The surface of the DUF1508 domain-containing protein that this antibody Fv covers is made of strands and their neighboring loops, with aromatic side chains lying among charged and polar ones. All structures here are computed rather than measured, as is every verdict on whether an edit strengthens binding, weakens it or leaves it alone.

Target: MINTDDTLRCTQGNDFYTEGKIYKVGRIVNNKHFQILTDNNTDHWYATLDDKGIYVSFDSEVADTKRACFEKINELSNDC

Starting design: VH: EVKLLESGPGLVQPSQTLSLTCTVSGFSDDVNGDSWVRQPPGKGLEWIAAIDPFGETDYNSALKSRLSINRDTSKSQVFLKMNSLQTEDTAIYFCTRDYQNFAFFYWGPGTMVTVSS VL: DIQMTQSPPSLSASLGDKVTITCQASQDVGRYVAWYQQKPGKAPRQLIRYTKYLRLGTPSRFSGSGSGRDFSFSISNVASEDIASYYCLQFYNPYTFGAGTKLEIK

Backbone model:
């Protein structure tokens, strides 16, 4: 479950998100879609949560940028 | 392919209520912002109403008292009502849809509304 | 309400010229500015969003810049297909188009 102000780690970057960086969840649209804020919380894109994980994707016919992928940050992630 | 198509009455008389429908096809997701933008003949673009992905509405402040925007996601339709029409409301009315956070990304061809006695 | 003051209202250019259109916001809008092209008898098309990001399919001779209150849109190497009206849009709160700039080729 994703909530506003949760933090996510970018695991695959694109023009808007940098691999390895931490990003904040913005407003929640529904149980599948929500905002992920960009650097300095200045903008956002809409993400999808499904069985493929958490990602921001673009229709290849609309924008020439690749999918960004994310994972939830656990408080005790030192076992990784 | 995303397509938007406006439908409306064409000719209306002053003081009547305008009702416009935008039918959207070919979209892949339920995260959509939609707007109405009008253009009087020979003049520039004027944003008039929007409804965001969260269902929150906004209106051009000069027109707000006369406007209502609504959405029926089950039918993929967006509606505009404008009360108390005057001849100055004569314009082409476009519906638009955002793509992601790209404002007014998809546009319909527009429908002409003429307000005349 | 946020006003967008677009200049000039019209431009006449020769093929190959560089032209620049400006918009000034009445208050700080960050980088929430987009630019639209409208050819006669057609619906507008977004060319640039968030000040400088080109839409896929927008030729690289189009560019945008600015922040805060002052924004510019440029066409280098103007071509005959660029005959159109151009509009800025602030989408910070909520939406305001500039008055437009009609580009003609002499």
């Amino acid at each position: 479950m994703i909530n506003t102000d949760d933090t996510l780690r970018c695991t695959q970057g694109n023009d808007f998100y940098t691999e390895g960086k931490i990003y904040k969840v913005g407003r929640i649209v529904n149980n599948k879609h929500f905002q992920i804020l960009t650097d300095n919380n200045t903008d956002h894109w809409y993400a999808t949560l499904d069985d493929k994980g958490i990602y921001v994707s673009f229709d290849s016919e609309v924008a020439d940028t690749k999918r960004a992928c994310f994972e939830k940050i656990n408080e005790l992630s030192n076992d990784c | 392919e995303v397509k938007l198509l406006e439908s409306g009455p064409g000719l209306v008389q002053p003081s009547q209520t305008l009702s416009l429908t935008c039918t959207v096809s070919g979209f892949s997701d339920d995260v959509n912002g939609d707007s109405w933008v009008r253009q009087p003949p020979g003049k520039g673009l004027e944003w008039i109403a929007a409804i965001d992905p969260f269902g929150e509405t906004d209106y051009n402040s000069a027109l707000k008292s006369r406007l209502s925007i609504n959405r029926d996601t089950s039918k993929s339709q967006v509606f505009l009502k404008m009360n108390s029409l005057q001849t100055e409301d004569t314009a082409i009315y476009f519906c638009t849809r955002d793509y992601q956070n790209f404002a007014f990304f998809y546009w319909g061809p527009g429908t002409m509304v003429t307000v005349s006695s | 309400d946020i006003q967008m003051t677009q200049s000039p209202p019209s431009l006449s250019a020769s093929l190959g010229d560089k032209v620049t259109i400006t918009c000034q916001a009445s208050q700080d809008v960050g980088r929430y500015v987009a630019w639209y092209q409208q050819k006669p008898g057609k619906a507008p098309r977004q060319l640039i969003r968030y000040t400088k990001y080109l839409r896929l399919g927008t030729p690289s001779r189009f560019s945008g810049s600015g922040s805060g209150r002052d924004f510019s849109f440029s066409i280098s190497n103007v071509a005959s297909e660029d005959i159109a009206s151009y509009y800025c849009l602030q989408f910070y709160n909520p939406y305001t188009f500039g008055a437009g700039t009609k580009l003609e080729i002499k």

Numbering runs sequentially along each chain, not by an antibody scheme. Binder residues are marked VH or VL, and unmarked residues are the target's. Each mutant is built on, and compared with, the incumbent, the best design so far.

## Mutant 1

VL Tyr32, in CDR-L1, hydrogen-bonds to the backbone of Thr42, while VL Lys52 has no lasting target contact. What does VL Tyr32Lys + VL Lys52Ser do?

Result: The mutant is predicted to bind better and becomes the incumbent. VL Lys32 forms a salt bridge with Asp43, VL Ser52 stays out of contact, and VL Tyr53 gains packing on Phe16. The charge pair is the likeliest cause, though the edits are not separated.

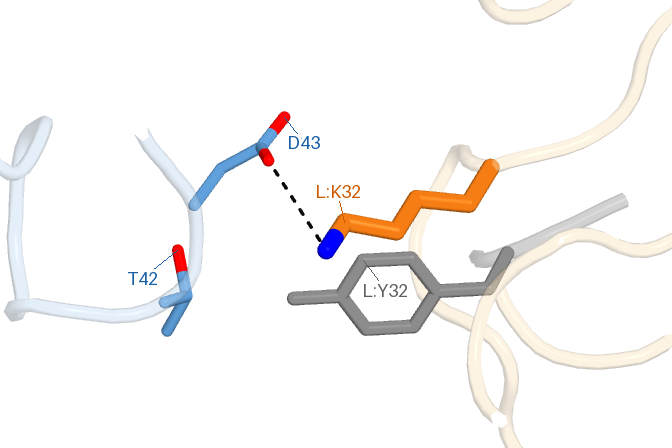
VL Tyr32Lys beside Thr42 and Asp43, with the old side chain gray, the new one orange and target residues blue. In every panel, a dashed line is a polar contact in that particular model; some don't hold up in repeat predictions, and the text doesn't count them.

## Mutant 2

VH Pro53, in CDR-H2, rests on Tyr46, and VL Lys32 pairs with Asp43. How does VH Pro53Phe + VL Lys32His fare?

Result: It comes out far behind in the prediction. VH Phe53 reaches Val29 as well as Tyr46, but VH Asp30 loses its hydrogen bond to His33. VL His32, probably neutral, replaces the salt bridge with a hydrogen bond. Lost charge and lost loop rigidity could both contribute.

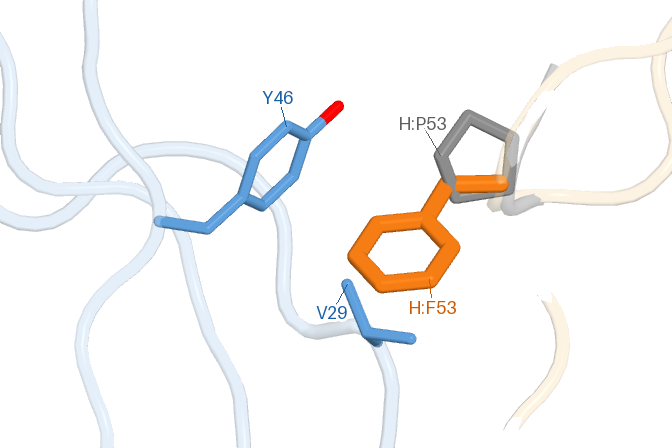
VH Pro53Phe with Val29 and Tyr46.

## Mutant 3

In CDR-H3, VH Tyr99 contacts Phe58, Asp59 and Val62, hydrogen-bonding to the Asp59 backbone. VH Phe102 lies against Trp45 and Phe58. What follows from VH Tyr99Phe + VH Phe102Tyr?

Result: Predicted binding is about the same, and the incumbent stays. VH Phe99 gives up Asp59, while VH Tyr102 adds Val62. Both rings still meet Phe58, so the hydroxyls seem secondary.

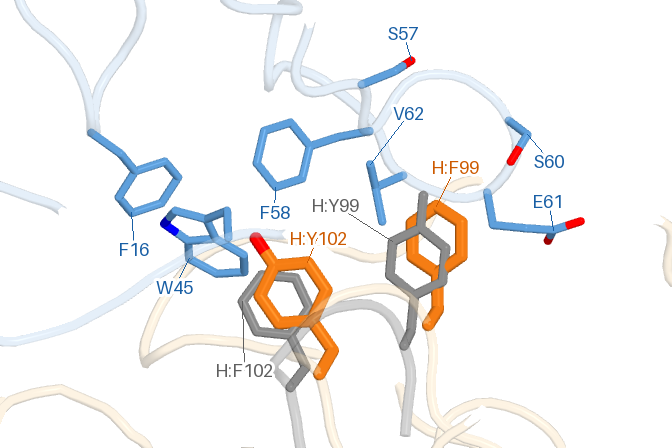
VH Tyr99Phe + VH Phe102Tyr near Trp45, Phe58 and Val62.

## Mutant 4

VH Phe54, in CDR-H2, packs against Arg27, Ile28, Val29, Gln35 and Tyr46. VH Phe105, in CDR-H3, touches Val62. What is the effect of VH Phe54Tyr + VH Phe105Gln?

Result: The pair is computed to be favorable and is carried forward. VH Tyr54 adds hydrogen bonds to Gln35 and the Arg27 backbone. VH Gln105 hydrogen-bonds to Asp59, which also gains a salt bridge from framework residue VL Arg49, and VL Tyr50 settles on Phe16 and Trp45. These gains apparently outweigh contacts lost by VH Tyr99 and VH Asn101.

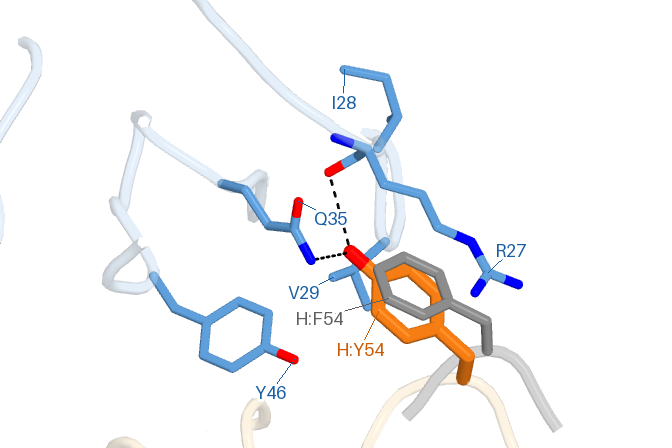
VH Phe54Tyr among Arg27, Ile28, Val29, Gln35 and Tyr46.

## Mutant 5

VH Tyr99 now hydrogen-bonds to Ser57 and packs on Phe58 and Asp59, while VL Leu56, in CDR-L2, grazes Val62. Where does VH Tyr99Met + VL Leu56Tyr land?

Result: The prediction is essentially level, so neither edit is kept. VH Met99 only brushes Asp59, and VL Tyr56 leans on Glu61. Either the VH Tyr99 contacts are worth little or the new ring offsets their loss.

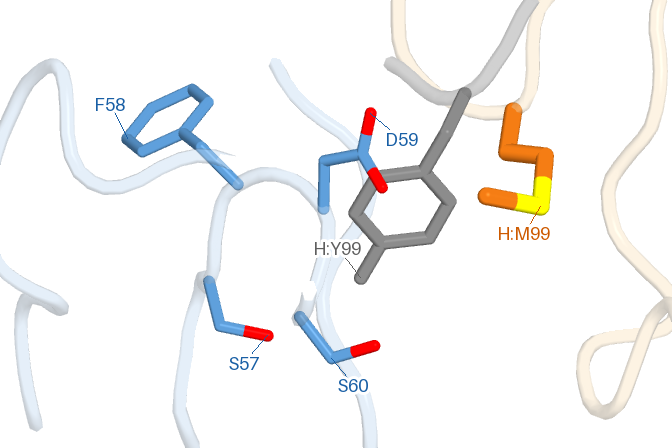
VH Tyr99Met near Ser57, Phe58 and Asp59.

## Mutant 6

VH Tyr54 bonds to Arg27 and Gln35 and packs around Val29. VH Asn101, in CDR-H3, hydrogen-bonds to His44. What happens with VH Tyr54Leu + VH Asn101Asp?

Result: No clear change is predicted, and the incumbent holds. VH Leu54 retains only Arg27 and Val29, and VH Asp101 scarcely reaches Trp45. The contacts do not explain why such losses are tolerated.

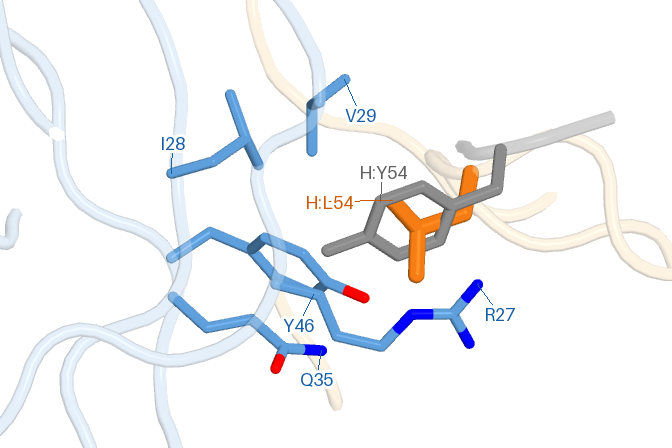
VH Tyr54Leu with Arg27, Val29, Gln35 and Tyr46.

## Mutant 7

VH Val31, in CDR-H1, sits against His33 and Tyr46, and VL Lys32 bridges to Asp43. How does VH Val31Ile + VL Lys32Tyr compare?

Result: This mutant is predicted to bind worse. VH Ile31 keeps both partners, whereas VL Tyr32 offers Asp43 only a hydrogen bond. Together with mutant 1, this suggests that the positive charge matters.

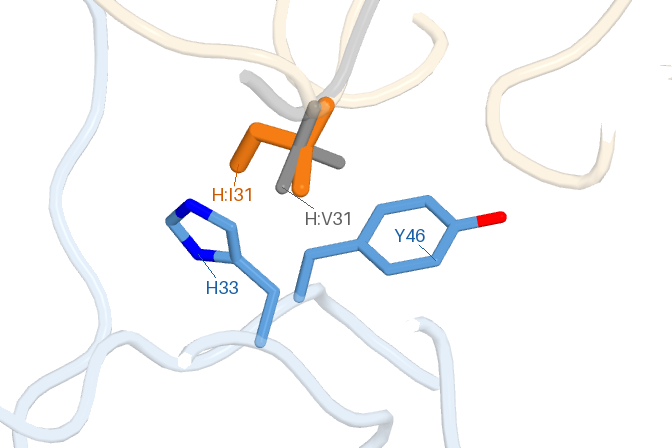
VH Val31Ile against His33 and Tyr46.

## Mutant 8

VL Tyr53, in CDR-L2, hydrogen-bonds to Asp15 and packs on it, Phe16 and Thr65. VH Val31 touches His33 and Tyr46. What comes of VH Val31Trp + VL Tyr53Lys?

Result: The edits are expected to hurt badly. VH Trp31 extends to Val29, and VL Lys53 forms a salt bridge with Asp15 but leaves Phe16 and Thr65. The tryptophan may be too bulky, or the new charge pair a poor trade for ring packing.

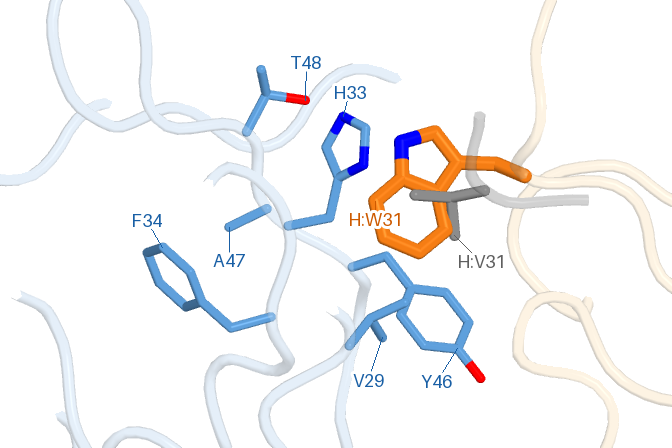
VH Val31Trp near Val29, His33 and Tyr46.

## Mutant 9

VH Glu56, in CDR-H2, forms a salt bridge with Arg27. VH Gln100, in CDR-H3, packs on Trp45, Tyr46 and Phe58 and hydrogen-bonds to the backbones of Tyr46 and Ser57. What does VH Glu56Gln + VH Gln100Thr bring?

Result: It is computed to be strongly unfavorable. Both new residues make only glancing contact. VH Gln56 lacks the charge to pair with Arg27, and VH Thr100 is probably too short to reach the backbone groups. Either loss could dominate.

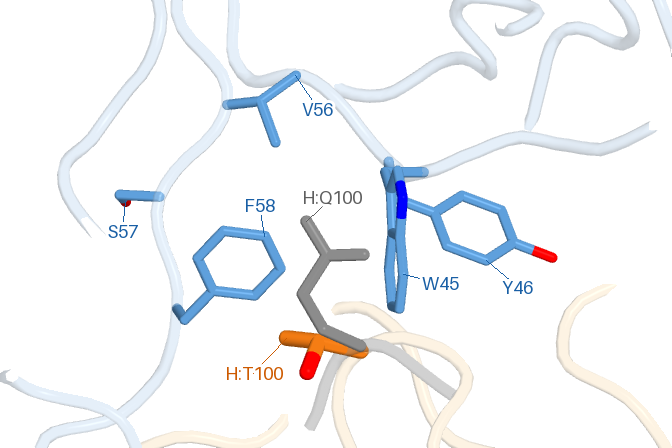
VH Gln100Thr beside Trp45, Tyr46, Ser57 and Phe58.

## Mutant 10

VH Pro53 touches Tyr46, next to VH Tyr54 with its bonds to Arg27 and Gln35. How does VH Pro53Leu + VH Tyr54Phe turn out?

Result: The mutant falls behind in the prediction. VH Leu53 adds Val29, while VH Phe54 loses both hydrogen bonds and the Ile28 contact. Since mutant 6 tolerates losing those, suspicion falls on removing the proline, which may hold the loop's shape.

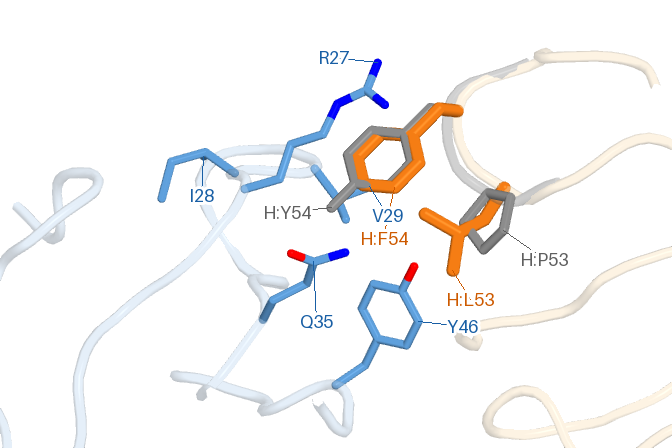
VH Pro53Leu + VH Tyr54Phe with Arg27, Val29, Gln35 and Tyr46.

## Mutant 11

In CDR-L2, VL Tyr50 lies on Phe16 and Trp45, and VL Tyr53 on Asp15, Phe16 and Thr65. What is the verdict on VL Tyr50Pro + VL Tyr53Trp?

Result: Worse binding is predicted. VL Trp53 keeps Asp15 and Phe16 and reaches Phe58 and Lys66, but VL Pro50 lets go of Trp45. Asp59 loses both VH Gln105 and VL Arg49, perhaps because the edits disturb the neighboring structure. A new salt bridge from VL Arg31 to Asp15 does not compensate.

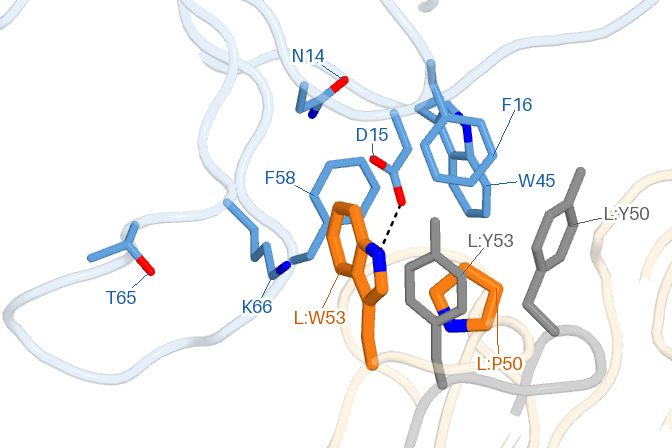
VL Tyr50Pro + VL Tyr53Trp near Asp15, Phe16, Trp45 and Phe58.

## Mutant 12

VL Leu54 and VL Leu56 skim Asp64 and Val62, respectively. What does VL Leu54Phe + VL Leu56Lys change?

Result: Computed binding hardly moves, and the edits are dropped. Both new side chains remain at the fringe, with VL Lys56 making no salt bridge to nearby Glu61. VH Gln105 loses its bond to Asp59, suggesting that this bond alone is dispensable.

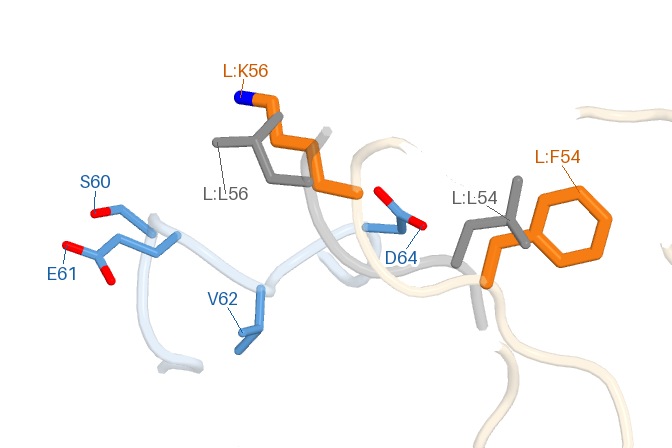
VL Leu54Phe + VL Leu56Lys beside Ser60, Glu61, Val62 and Asp64.

## Mutant 13

VH Val31 packs on His33 and Tyr46, and VL Lys32 pairs with Asp43. How does VH Val31His + VL Lys32Asn perform?

Result: The prediction puts it far behind. VH His31 adds a hydrogen bond to Thr48, but VH Tyr54 pulls away from Arg27 and Ile28, and VL Asn32 hardly meets Asp43. A ring at VH 31 may crowd CDR-H2, compounding the lost salt bridge.

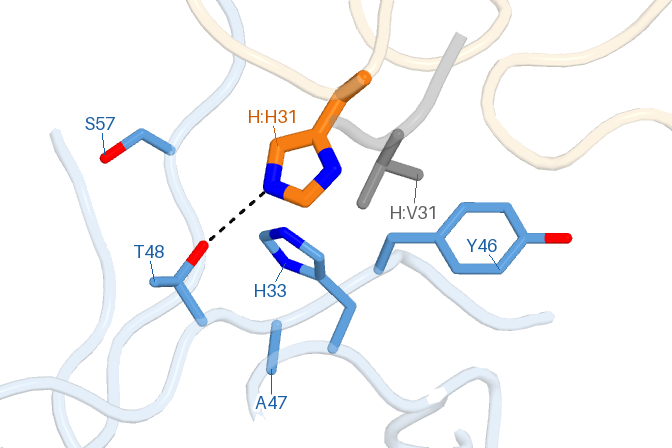
VH Val31His near His33, Tyr46 and Thr48.

## Mutant 14

VH Tyr54 hydrogen-bonds to Arg27 and Gln35, and VL Leu56 lightly touches Val62. What about VH Tyr54Phe + VL Leu56Phe?

Result: The two designs are about even in the prediction, so the incumbent remains. VH Phe54 keeps most of the packing without the hydrogen bonds. VL Phe56 rests on Glu61 and shares a backbone hydrogen bond with it, possibly masking a small loss.

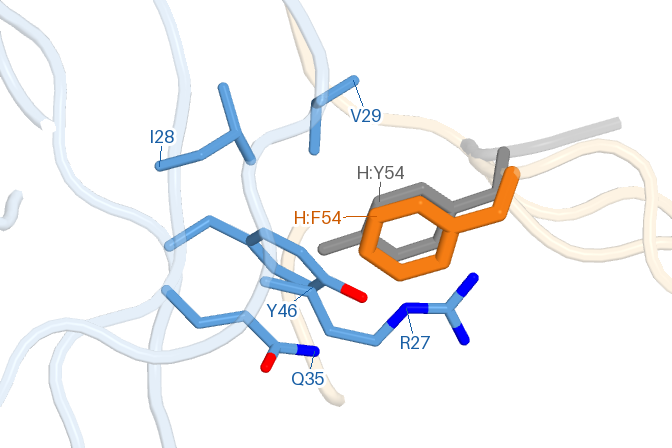
VH Tyr54Phe with Arg27, Val29, Gln35 and Tyr46.

## Mutant 15

VH Val31 contacts His33 and Tyr46, while VH Tyr54 spans Arg27 to Val29, Gln35 and Tyr46. Where does VH Val31Thr + VH Tyr54Phe stand?

Result: It is computed to be roughly neutral and is not adopted. VH Thr31, shaped like valine, keeps both contacts, and VH Phe54 covers the same patch as before. The hydroxyl again seems optional, which hints that mutant 4 owes more to VH Phe105Gln.

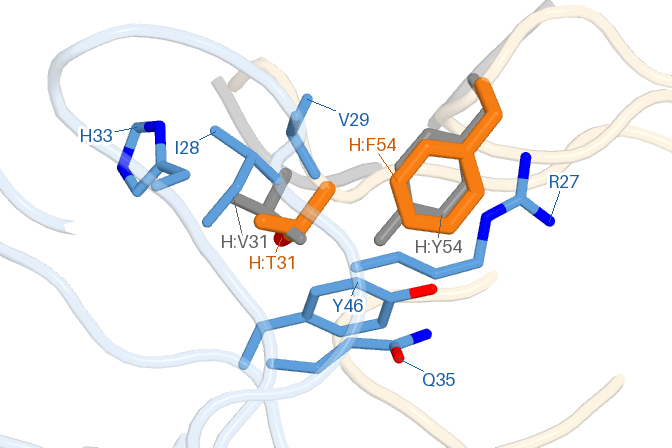
VH Val31Thr + VH Tyr54Phe near Arg27, Val29, His33 and Tyr46.

## Mutant 16

VL Pro94, in CDR-L3, makes no persistent contact, and VH Val31 meets His33 and Tyr46. What does VH Val31Ile + VL Pro94Gly yield?

Result: Predicted binding stays about where it is, as does the incumbent. VH Ile31 has the same partners, and VL Gly94 has none. Isoleucine looks harmless, further implicating VL Lys32Tyr in mutant 7.

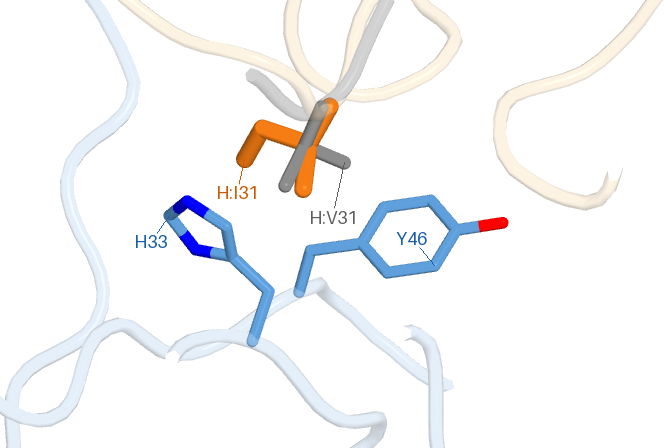
VH Val31Ile beside His33 and Tyr46.

## Mutant 17

VH Asn101 hydrogen-bonds to His44, and VH Val31 lies against His33 and Tyr46. How does VH Val31Ile + VH Asn101Arg fare?

Result: The pair is expected to help, and this mutant becomes the incumbent. VH Arg101 forms a salt bridge with Asp43, hydrogen-bonds to the side chain and backbone of His44, and stretches along His44, Trp45 and Tyr46. VH Ile31 keeps the same contacts and looks neutral in mutant 16, so the long, positive arginine probably supplies the gain.

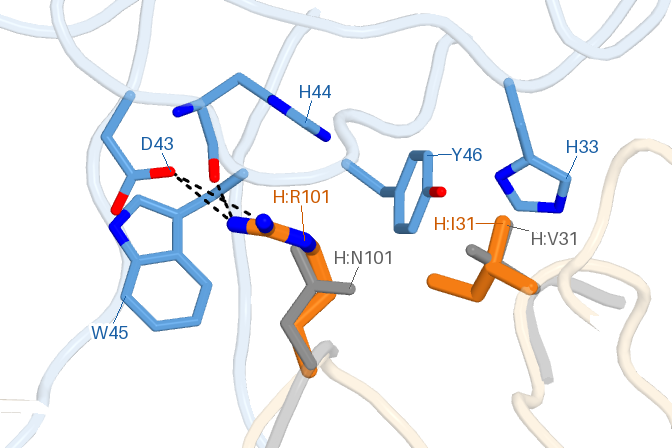
VH Val31Ile + VH Asn101Arg with His33, Asp43, His44, Trp45 and Tyr46.

## Mutant 18

VH Arg101 and VL Lys32 both pair with Asp43, and the arginine also engages His44, Trp45 and Tyr46. What follows from VH Arg101Thr + VL Lys32Asn?

Result: Much worse binding is predicted. VH Thr101 touches only Tyr46, and VL Asn32 loses contact. Asp43 is stripped of both charged partners, a likely cause along with the lost arginine packing.

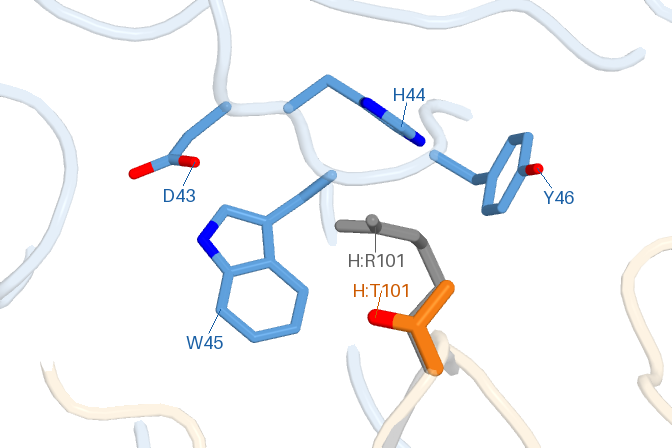
VH Arg101Thr near Asp43, His44, Trp45 and Tyr46.

## The final design

The best design is mutant 17, which carries VH Val31Ile + VH Phe54Tyr + VH Asn101Arg + VH Phe105Gln + VL Tyr32Lys + VL Lys52Ser. It is predicted to bind far better than the start, with a confidently modelled interface.

Final design: VH: EVKLLESGPGLVQPSQTLSLTCTVSGFSDDINGDSWVRQPPGKGLEWIAAIDPYGETDYNSALKSRLSINRDTSKSQVFLKMNSLQTEDTAIYFCTRDYQRFAFQYWGPGTMVTVSS VL: DIQMTQSPPSLSASLGDKVTITCQASQDVGRKVAWYQQKPGKAPRQLIRYTSYLRLGTPSRFSGSGSGRDFSFSISNVASEDIASYYCLQFYNPYTFGAGTKLEIK

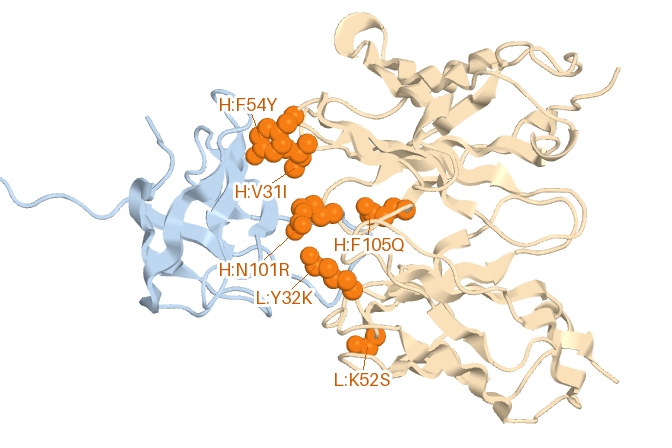
The whole final complex, with the target pale blue, the binder pale orange and side chains that differ from the start as orange spheres.

## What the target wants

Above all, the predictions favor long, positive side chains around Asp43: lysine at VL 32 and arginine at VH 101. They also favor keeping VH Gln100 against Trp45, Tyr46 and Phe58, and VH Glu56 opposite Arg27, although these two are only tested together. VL Tyr50 and VL Tyr53 suit the Phe16 patch, and Asp59 takes polar partners in VH Gln105 and VL Arg49.

VH 31 accepts valine, isoleucine or threonine, and VH 54 accepts tyrosine, phenylalanine or leucine. VH 99 and VL 56 are also permissive.

The predictions argue against neutral residues at VL 32, rings at VH 31, replacing VH Pro53 and disturbing the CDR-L2 tyrosines, though each of these warnings comes from paired edits. Extra contacts alone do not assure better predicted binding, especially when they cost an established charge pair or may distort a loop.